Interviewer: The target is a DUF4265 domain-containing protein from Corynebacterium nuruki: MQNSGHDSTATTVTVPVDGIPGVGSETLAASCLGGARFVVRSVPCAATDVALGDIVECVTVDGRPHLDRVLVRGGGSTLRIAVEDDDPLVYRRIVEGLTAAGCAVEAVGARMLAVGVPADAPREGLDLLVDQWREGGSVLVAPGYTHPGTTGK

The starting design is a 91-residue minibinder: MRLSKRLRRFLNKVIDEFGPEDRNAAFIVASFIVGGNDFGFPPEEAIELLERLLKKLEEKEKRPDVSEEIKEGIRELKEFIEERIEELRRQ

This is the structural model for those sequences.
């Protein structure tokens, strides 16, 4: 894989979204690798077929890169977490816990988190932590892309 | 308006029953329950997805293996969701 010498070539890619009427695509931050190849650099919120860290191949549509296929899975998964508790300390503790587990956490509006779970996350501990929040009534959890063979079974 | 902790745990279990083709319906329902319409979806589309959740709750409510306590929780969830739908219809 040829690495571009232009880290300043930060850009976006457009990826398809399924299952939301009237919403066909999502724009993700990306780094251009050359040869119509990009690394996904933000956590997909609506797209369920791609994850942070995936390497994708794009085609140009109206002058912009659009996902054609995933070339290399980075091994990441996505969770979408809605924080129901209006105590700001609860929100902060959730973000801190996910970050300590190695996740990338991106705020989406006031109470939604897009969470990138890396391949090397301690999934048993992470899954237990998330289950504790669900049982405590602090969150609603809707999975996005789930990488096959995720640990924690 | 907020759901009780018991009802939030129950809603998580309902969301878990969504299949891969409905993952984004689950996401949108979670978003509307906790924060209204964070993504700014058109009200008609949001209503359709919330009505899908109501249908799933009605199916679960009718199952003979569901305790009366859970059926009462389902009724409370349905009232909450119906209120959200009415709020969206006023837009």
């Amino acid at each position: 894989m040829q690495n571009s010498g232009h880290d300043s070539t930060a850009t976006t890619v457009t990826v398809p979204v399924d299952g939301i009427p009237g919403v066909g695509s999502e724009t993700l931050a990306a780094s251009c690798l050359g040869g119509a190849r990009f690394v996904v650099r933000s956590v997909p919120c609506a797209a369920t077929d791609v994850a942070l860290g995936d390497i994708v191949e794009c085609v140009t549509v109206d002058g912009r890169p659009h996902l054609d296929r995933v070339l290399v899975r980075g091994g990441g998964s996505t969770l979408r977490i809605a924080v129901e508790d209006d105590d700001p300390l609860v929100y902060r503790r959730i973000v801190e816990g996910l970050t300590a587990a190695g996740c990338a956490v991106e705020a989406v509006g006031a109470r939604m988190l897009a969470v990138g779970v890396p391949a090397d996350a301690p999934r048993e501990g992470l899954d237990l932590l998330v289950d504790q929040w669900r049982e405590g009534g602090s969150v609603l959890v809707a999975p996005g892309y789930t990488h096959p063979g995720t640990t924690g079974k | 308006m907020r759901l009780s902790k018991r009802l939030r745990r129950f809603l998580n279990k309902v969301i878990d029953e969504f299949g891969p083709e409905d993952r984004n319906a689950a996401f949108i329902v979670a978003s509307f329950i906790v924060g209204g319409n964070d993504f700014g979806f058109p009200p008609e589309e949001a209503i359709e997805l919330l009505e899908r959740l109501l249908k799933k709750l009605e199916e679960k409510e009718k199952r003979p293996d569901v305790s009366e306590e859970i059926k009462e929780g389902i009724r409370e969830l349905k009232e909450f969701i119906e209120e959200r739908i009415e709020e969206l219809r006023r837009q």

Where do they meet?

Designer: The binder's first helix lies along target R134 to V141. Its second covers target I20, R80 and M112, and the following loop reaches target V23, C45 and V108. Nothing here is measured: all structures and effects on binding are computed predictions. Substitutions go into the working design, the best so far, and stay only if they improve it.

Interviewer: What does N24A/I33Y do to binding strength?

Designer: Predicted strength falls sharply, and no reliable binding pose emerges. Binder N24, on the second helix, rests against target I20 and hydrogen-bonds to R80 and the backbones of D18 and A46. Alanine cannot supply those bonds, a plausible cause, though the tyrosine replacing I33, which has no stable target contact, may contribute.

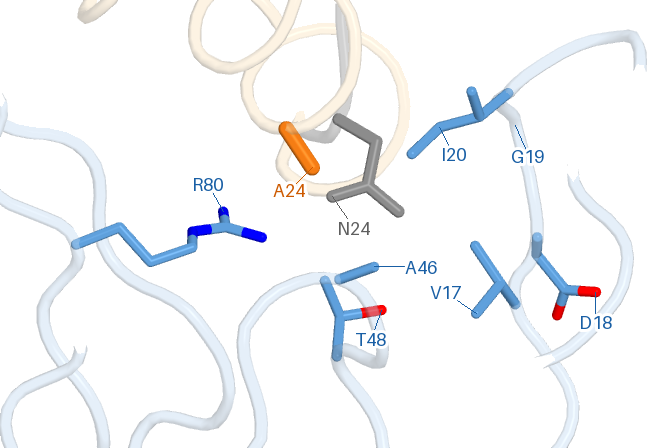
N24A near target D18, I20, A46 and R80, with the old side chain gray, the new one orange and target residues blue. The close-ups each come from a single predicted structure, whose polar contacts are dashed; only those that persist from model to model count as bonds in the text.

Interviewer: How does N24M/D38W compare with the working design?

Designer: It is predicted to bind far worse, with no trustworthy placement. Methionine also lacks N24's hydrogen-bonding amide. Meanwhile, binder loop residue D38, which only grazes target G109 and A110, becomes a bulky tryptophan. Either could be responsible.

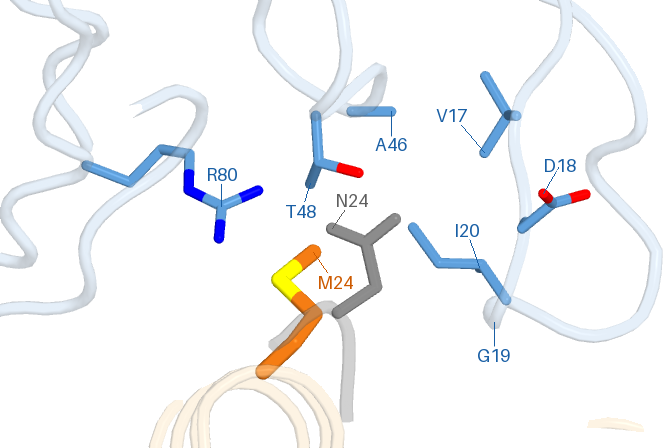
N24M near target D18, I20, A46 and R80.

Interviewer: Could R23E/A26L give a tighter hold?

Designer: No, the modelled hold is much looser and the pose uncertain. On the binder's second helix, R23 only brushes target P143 and A26 has no consistent partner. Charge reversal or added bulk might matter, but these contacts don't explain the loss.

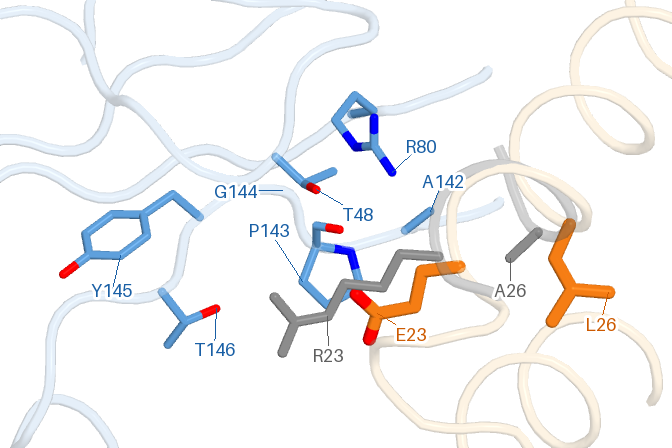
R23E/A26L near target R80, A142, P143 and G144.

Interviewer: What is the impact of R2G/A26W?

Designer: Computed binding strength drops steeply, leaving no dependable pose. Glycine removes the salt bridge from R2, near the binder's N-terminus, to target D86. Both larger replacements for A26 accompany large losses, so space there may be limited, though neither comes alone.

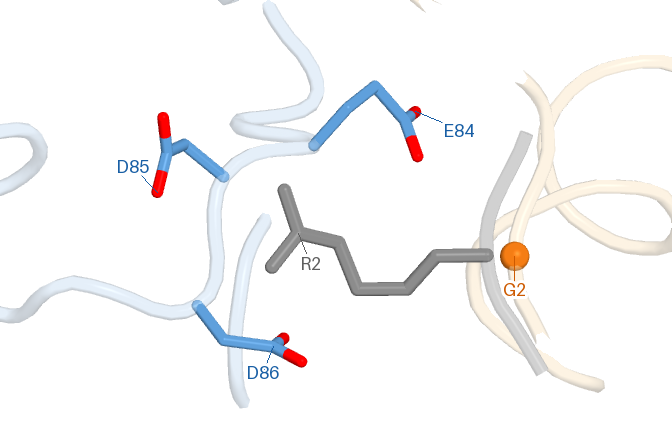
R2G near target E84, D85 and D86.

Interviewer: How does the binder compare after N12Y/D38L?

Designer: It is expected to bind far worse, and its placement is unresolved. Binder N12, on the first helix, sits against target R134 and L140 and hydrogen-bonds to the backbones of V139 and V141. An amide suits that exposed strand backbone in a way tyrosine probably cannot, although leucine also removes the binder loop's charge at 38.

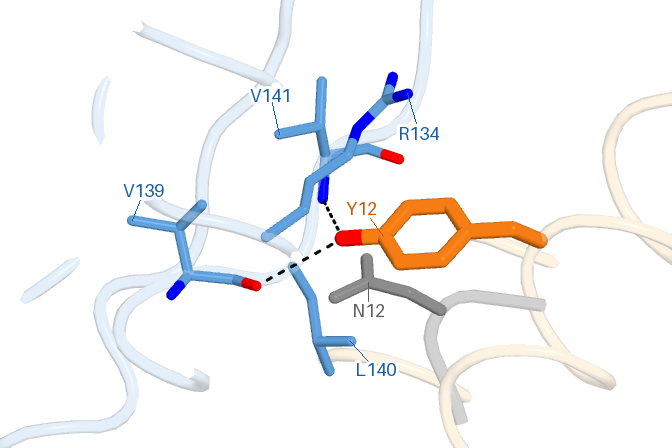
N12Y near target R134, V139, L140 and V141.

Interviewer: Might F27Y/I28Q tighten the hold?

Designer: No, the predicted hold stays similar, so the starting design remains. On the binder's second helix, the ring at 27 keeps target R80 and M112 while exchanging A142 for C45. Glutamine at 28 meets target I20 as isoleucine does. That preserved packing may explain the tolerance.

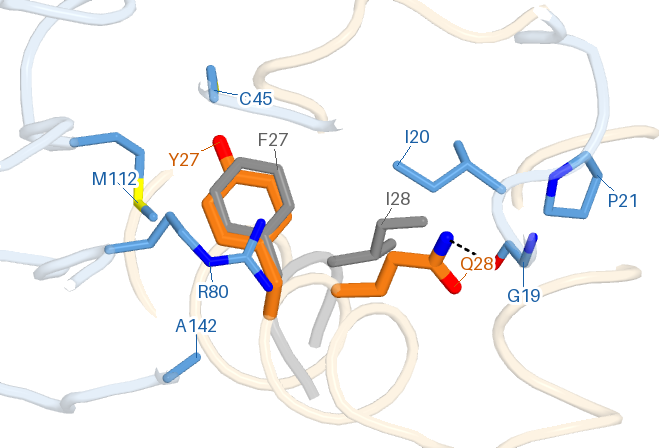
F27Y/I28Q near target I20, C45, R80, M112 and A142.

Interviewer: How does I28V/E45S affect binding strength?

Designer: Predicted strength increases, and this becomes the working design. The smaller valine retains contact with target I20. On the binder's third helix, E45 only skims target P21 and G22, whereas serine nestles against P21 and hydrogen-bonds to its backbone. Binder D38 also gains a bond to the backbone of target A110. A short polar side chain seems to suit 45, though valine may share the credit.

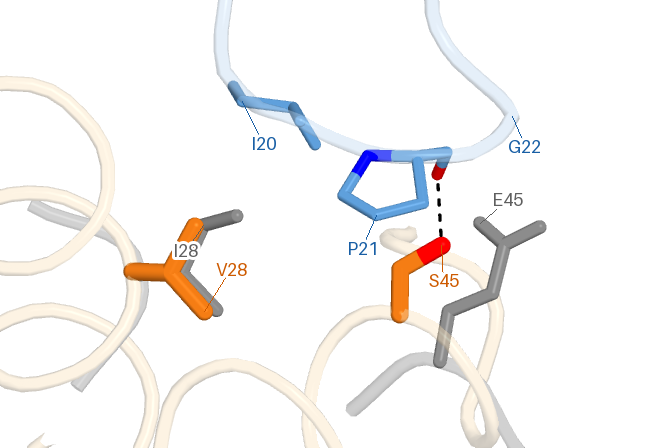
I28V/E45S near target I20, P21 and G22.

Interviewer: Following F39S/P42L, how does binding compare?

Designer: It is computed to be comparable, so neither substitution stays. In the binder's loop, F39 leans on target C45 and V108, and P42 on V23. Neither replacement keeps a stable contact, and binder D38 loses its bond to target A110. Apparently this loop packing is dispensable here.

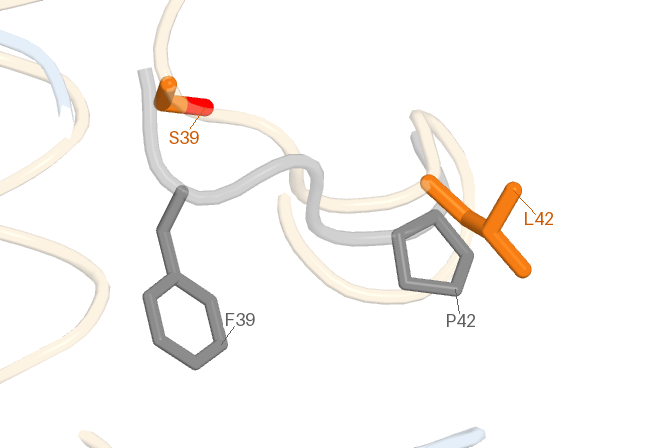
F39S/P42L, with the old binder laid onto the new pose and no target residue close enough to draw.

Interviewer: Could D16T/D38E strengthen the hold?

Designer: No, the modelled hold is looser. On the binder's first helix, D16 forms a salt bridge with target R134, which neutral threonine hardly reaches. Glutamate at 38 contacts target A110 and R111, bonding to both backbones. The lost charge pair may outweigh the added contact, or the longer acid may itself be unfavorable.

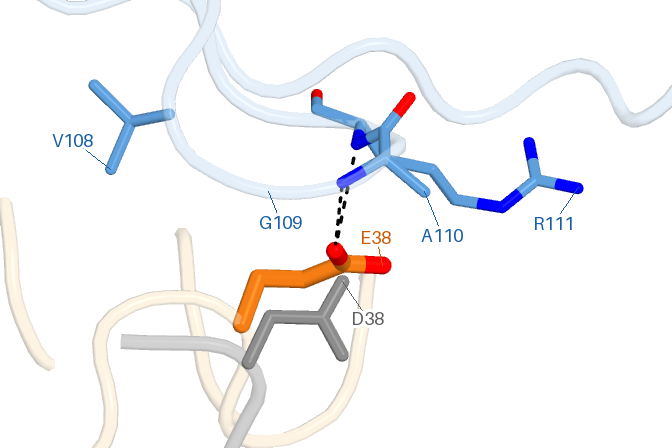
D38E near target V108, G109, A110 and R111.

Interviewer: What effect does R2K/E48K have?

Designer: Predicted binding strength rises, and both substitutions join the working design. Binder R2 pairs with target D86 and bonds to the E84 backbone, but lies near the positive R111. Lysine forms salt bridges with both acids. On the third helix, K48 settles against target P21, which E48 scarcely meets. Binder D38 also gains a bond to the backbone of target R111. Better charge pairing and added packing could both help.

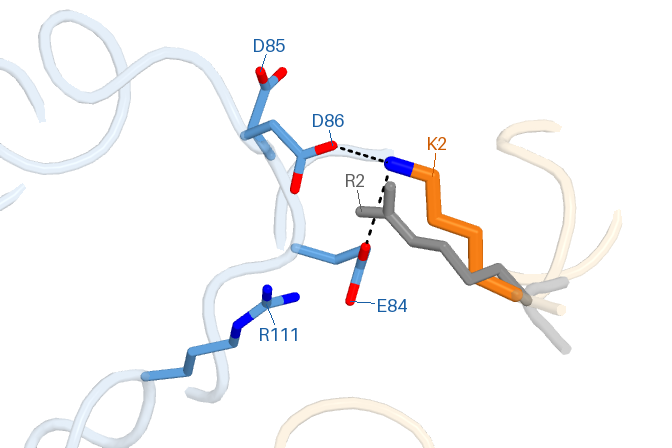
R2K near target E84, D85, D86 and R111.

Interviewer: How does D38E/S45E compare with that working design?

Designer: It is predicted to bind far worse. Binder D38 touches target G109 and bonds to the backbones of A110 and R111; glutamate keeps only the A110 bond. Glutamate at 45 still touches target P21 but loses serine's hydrogen bond. Both sites may prefer shorter side chains.

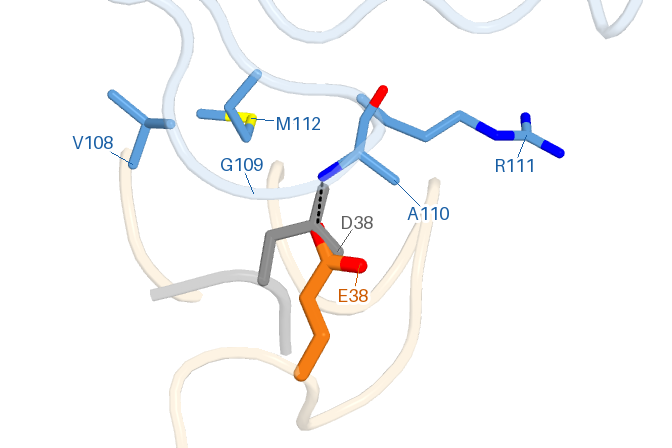
D38E near target G109, A110, R111 and M112.

Interviewer: Would A30G/R52D hold more tightly?

Designer: No, the computed hold is much looser. Binder A30, on the second helix, sets its methyl against target L140, which glycine hardly contacts. Glycine may also destabilize the helix. Position 52, on the third helix, has no lasting target contact with either residue, so any effect of that charge reversal is presumably indirect.

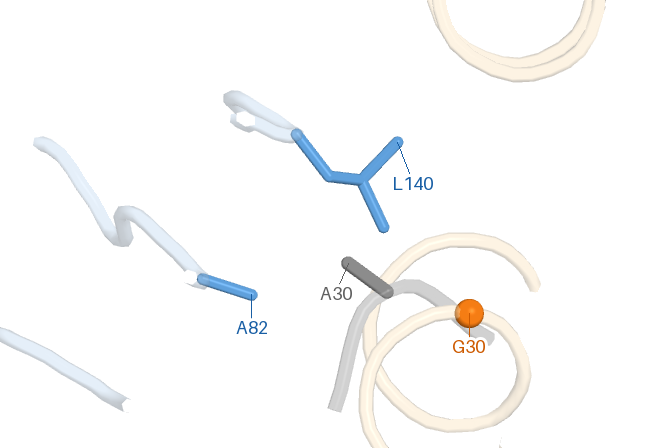
A30G near target A82 and L140.

Interviewer: What happens to binding strength with L11E/F39L?

Designer: It decreases in the prediction. On the binder's first helix, position 11 still contacts target L140, but glutamate brings negative charge close to target E84. Leucine at 39 keeps target V108 and loses C45 and A46. Since an earlier design tolerates serine at 39, repulsion is the likelier explanation, though it isn't isolated.

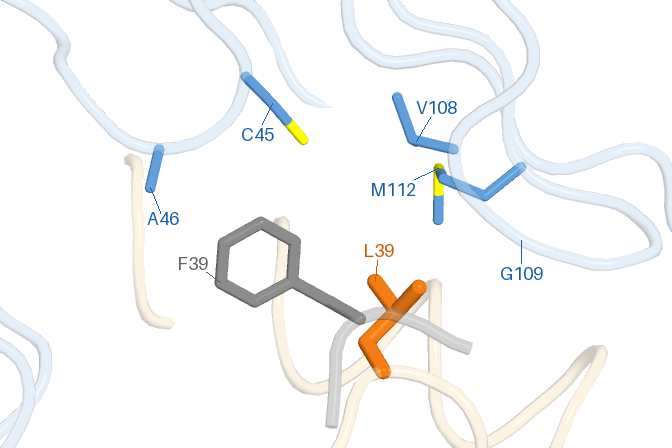
F39L near target C45, A46 and V108.

Interviewer: How does R8K/S45E fare against the working design?

Designer: It is expected to bind far worse. Binder R8, on the first helix, touches target E84 and hydrogen-bonds to the G137 backbone. Lysine touches both and gains a salt bridge to E84, but loses that hydrogen bond, while binder K2 loses its own bridge to E84. Glutamate at 45 again forfeits the bond to target P21. The new charge pair apparently cannot compensate.

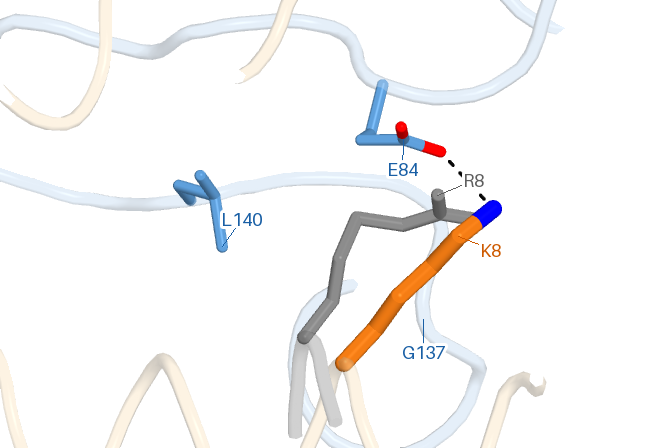
R8K near target E84, G137 and L140.

Interviewer: Could A30G/D38E give a firmer grip?

Designer: No, the predicted grip is far weaker. Glycine gives up alanine's packing, only grazing target A82 and L140. Glutamate keeps the bond to target A110 but loses the G109 contact and R111 bond. Both substitutions appear in other weakened designs, and their shares cannot be separated.

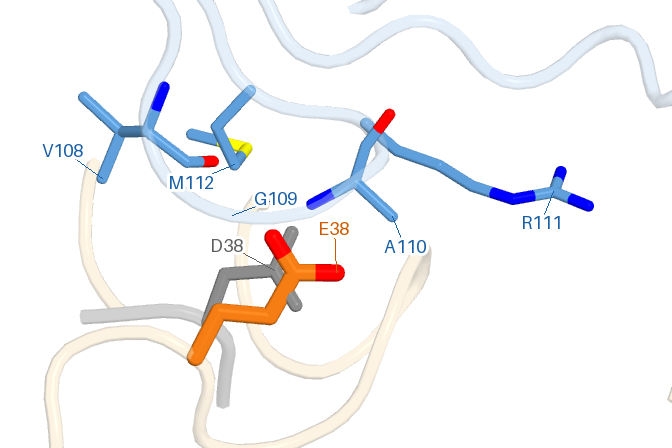
D38E beside target V108 through M112.

Interviewer: What does A30Q/D38E do to binding?

Designer: Modelled strength falls sharply. Where alanine simply rests on target L140, glutamine contacts R80, A82 and M112 and bonds to the R80 and L140 backbones. Glutamate keeps both of aspartate's backbone bonds and spreads along target G109 to M112. However, binder K2 loses its bridge to target E84, F27 loses target I20, and V34 loses target L140. The larger side chains may gain local contacts by displacing the rest of the interface.

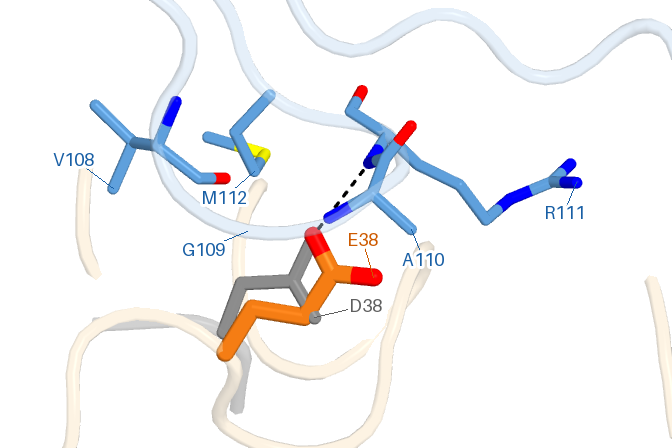
D38E alongside target G109, A110, R111 and M112.

Interviewer: Following N12Q/F39W, how does the binder compare?

Designer: It is predicted to bind worse. Glutamine keeps asparagine's packing and its bond to target V141, but loses the bond to V139. Tryptophan keeps phenylalanine's partners and adds target V23. The longer amide may fit the strand less well, although tryptophan's bulk cannot be excluded.

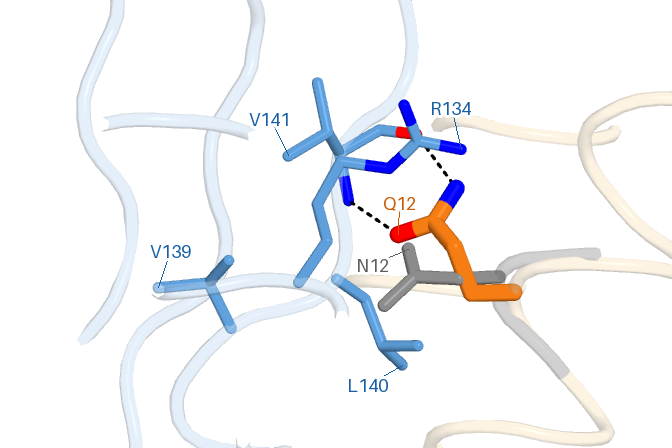
N12Q near target R134, V139, L140 and V141.

Interviewer: Which design is best overall?

Designer: R2K/I28V/E45S/E48K, which has a confidently modelled interface and is predicted to bind far better than the start: MKLSKRLRRFLNKVIDEFGPEDRNAAFVVASFIVGGNDFGFPPESAIKLLERLLKKLEEKEKRPDVSEEIKEGIRELKEFIEERIEELRRQ

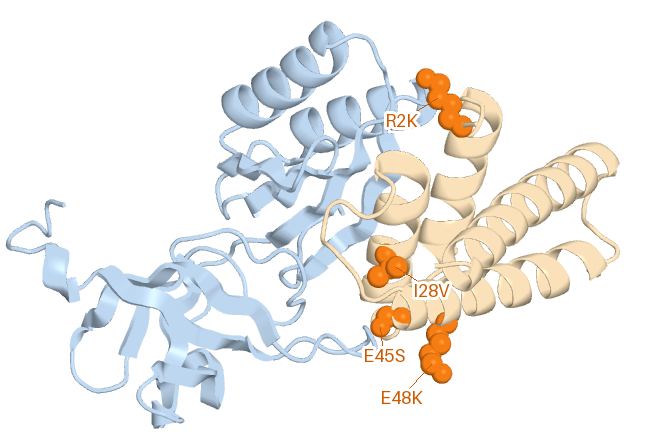
The final complex, with the target pale blue, the binder pale orange and side chains that differ from the start as orange spheres.

Interviewer: What does this target want from a binder?

Designer: The predictions favor short polar side chains that bond to its backbone: binder N12 to target V139 and V141, N24 to D18 and A46, D38 to A110 and R111, and S45 to P21. They also favor matched charges, with binder K2 beside target E84 and D86, and binder D16 beside target R134, along with arginine at 8 to reach the backbone of target G137.

For packing, they favor binder L11 and a small A30 against target L140, an aromatic ring at 27 against target R80 and M112, valine at 28 on target I20, and lysine at 48 on target P21. The binder's ring at 39 appears less essential.

Because the substitutions come in pairs, each preference is an inference. Still, the predictions argue against lengthening the binder's side chains at 12, 38 and 45, removing the amide at 24, adding bulk at 26, using glycine or glutamine at 30, or placing an acid near target E84.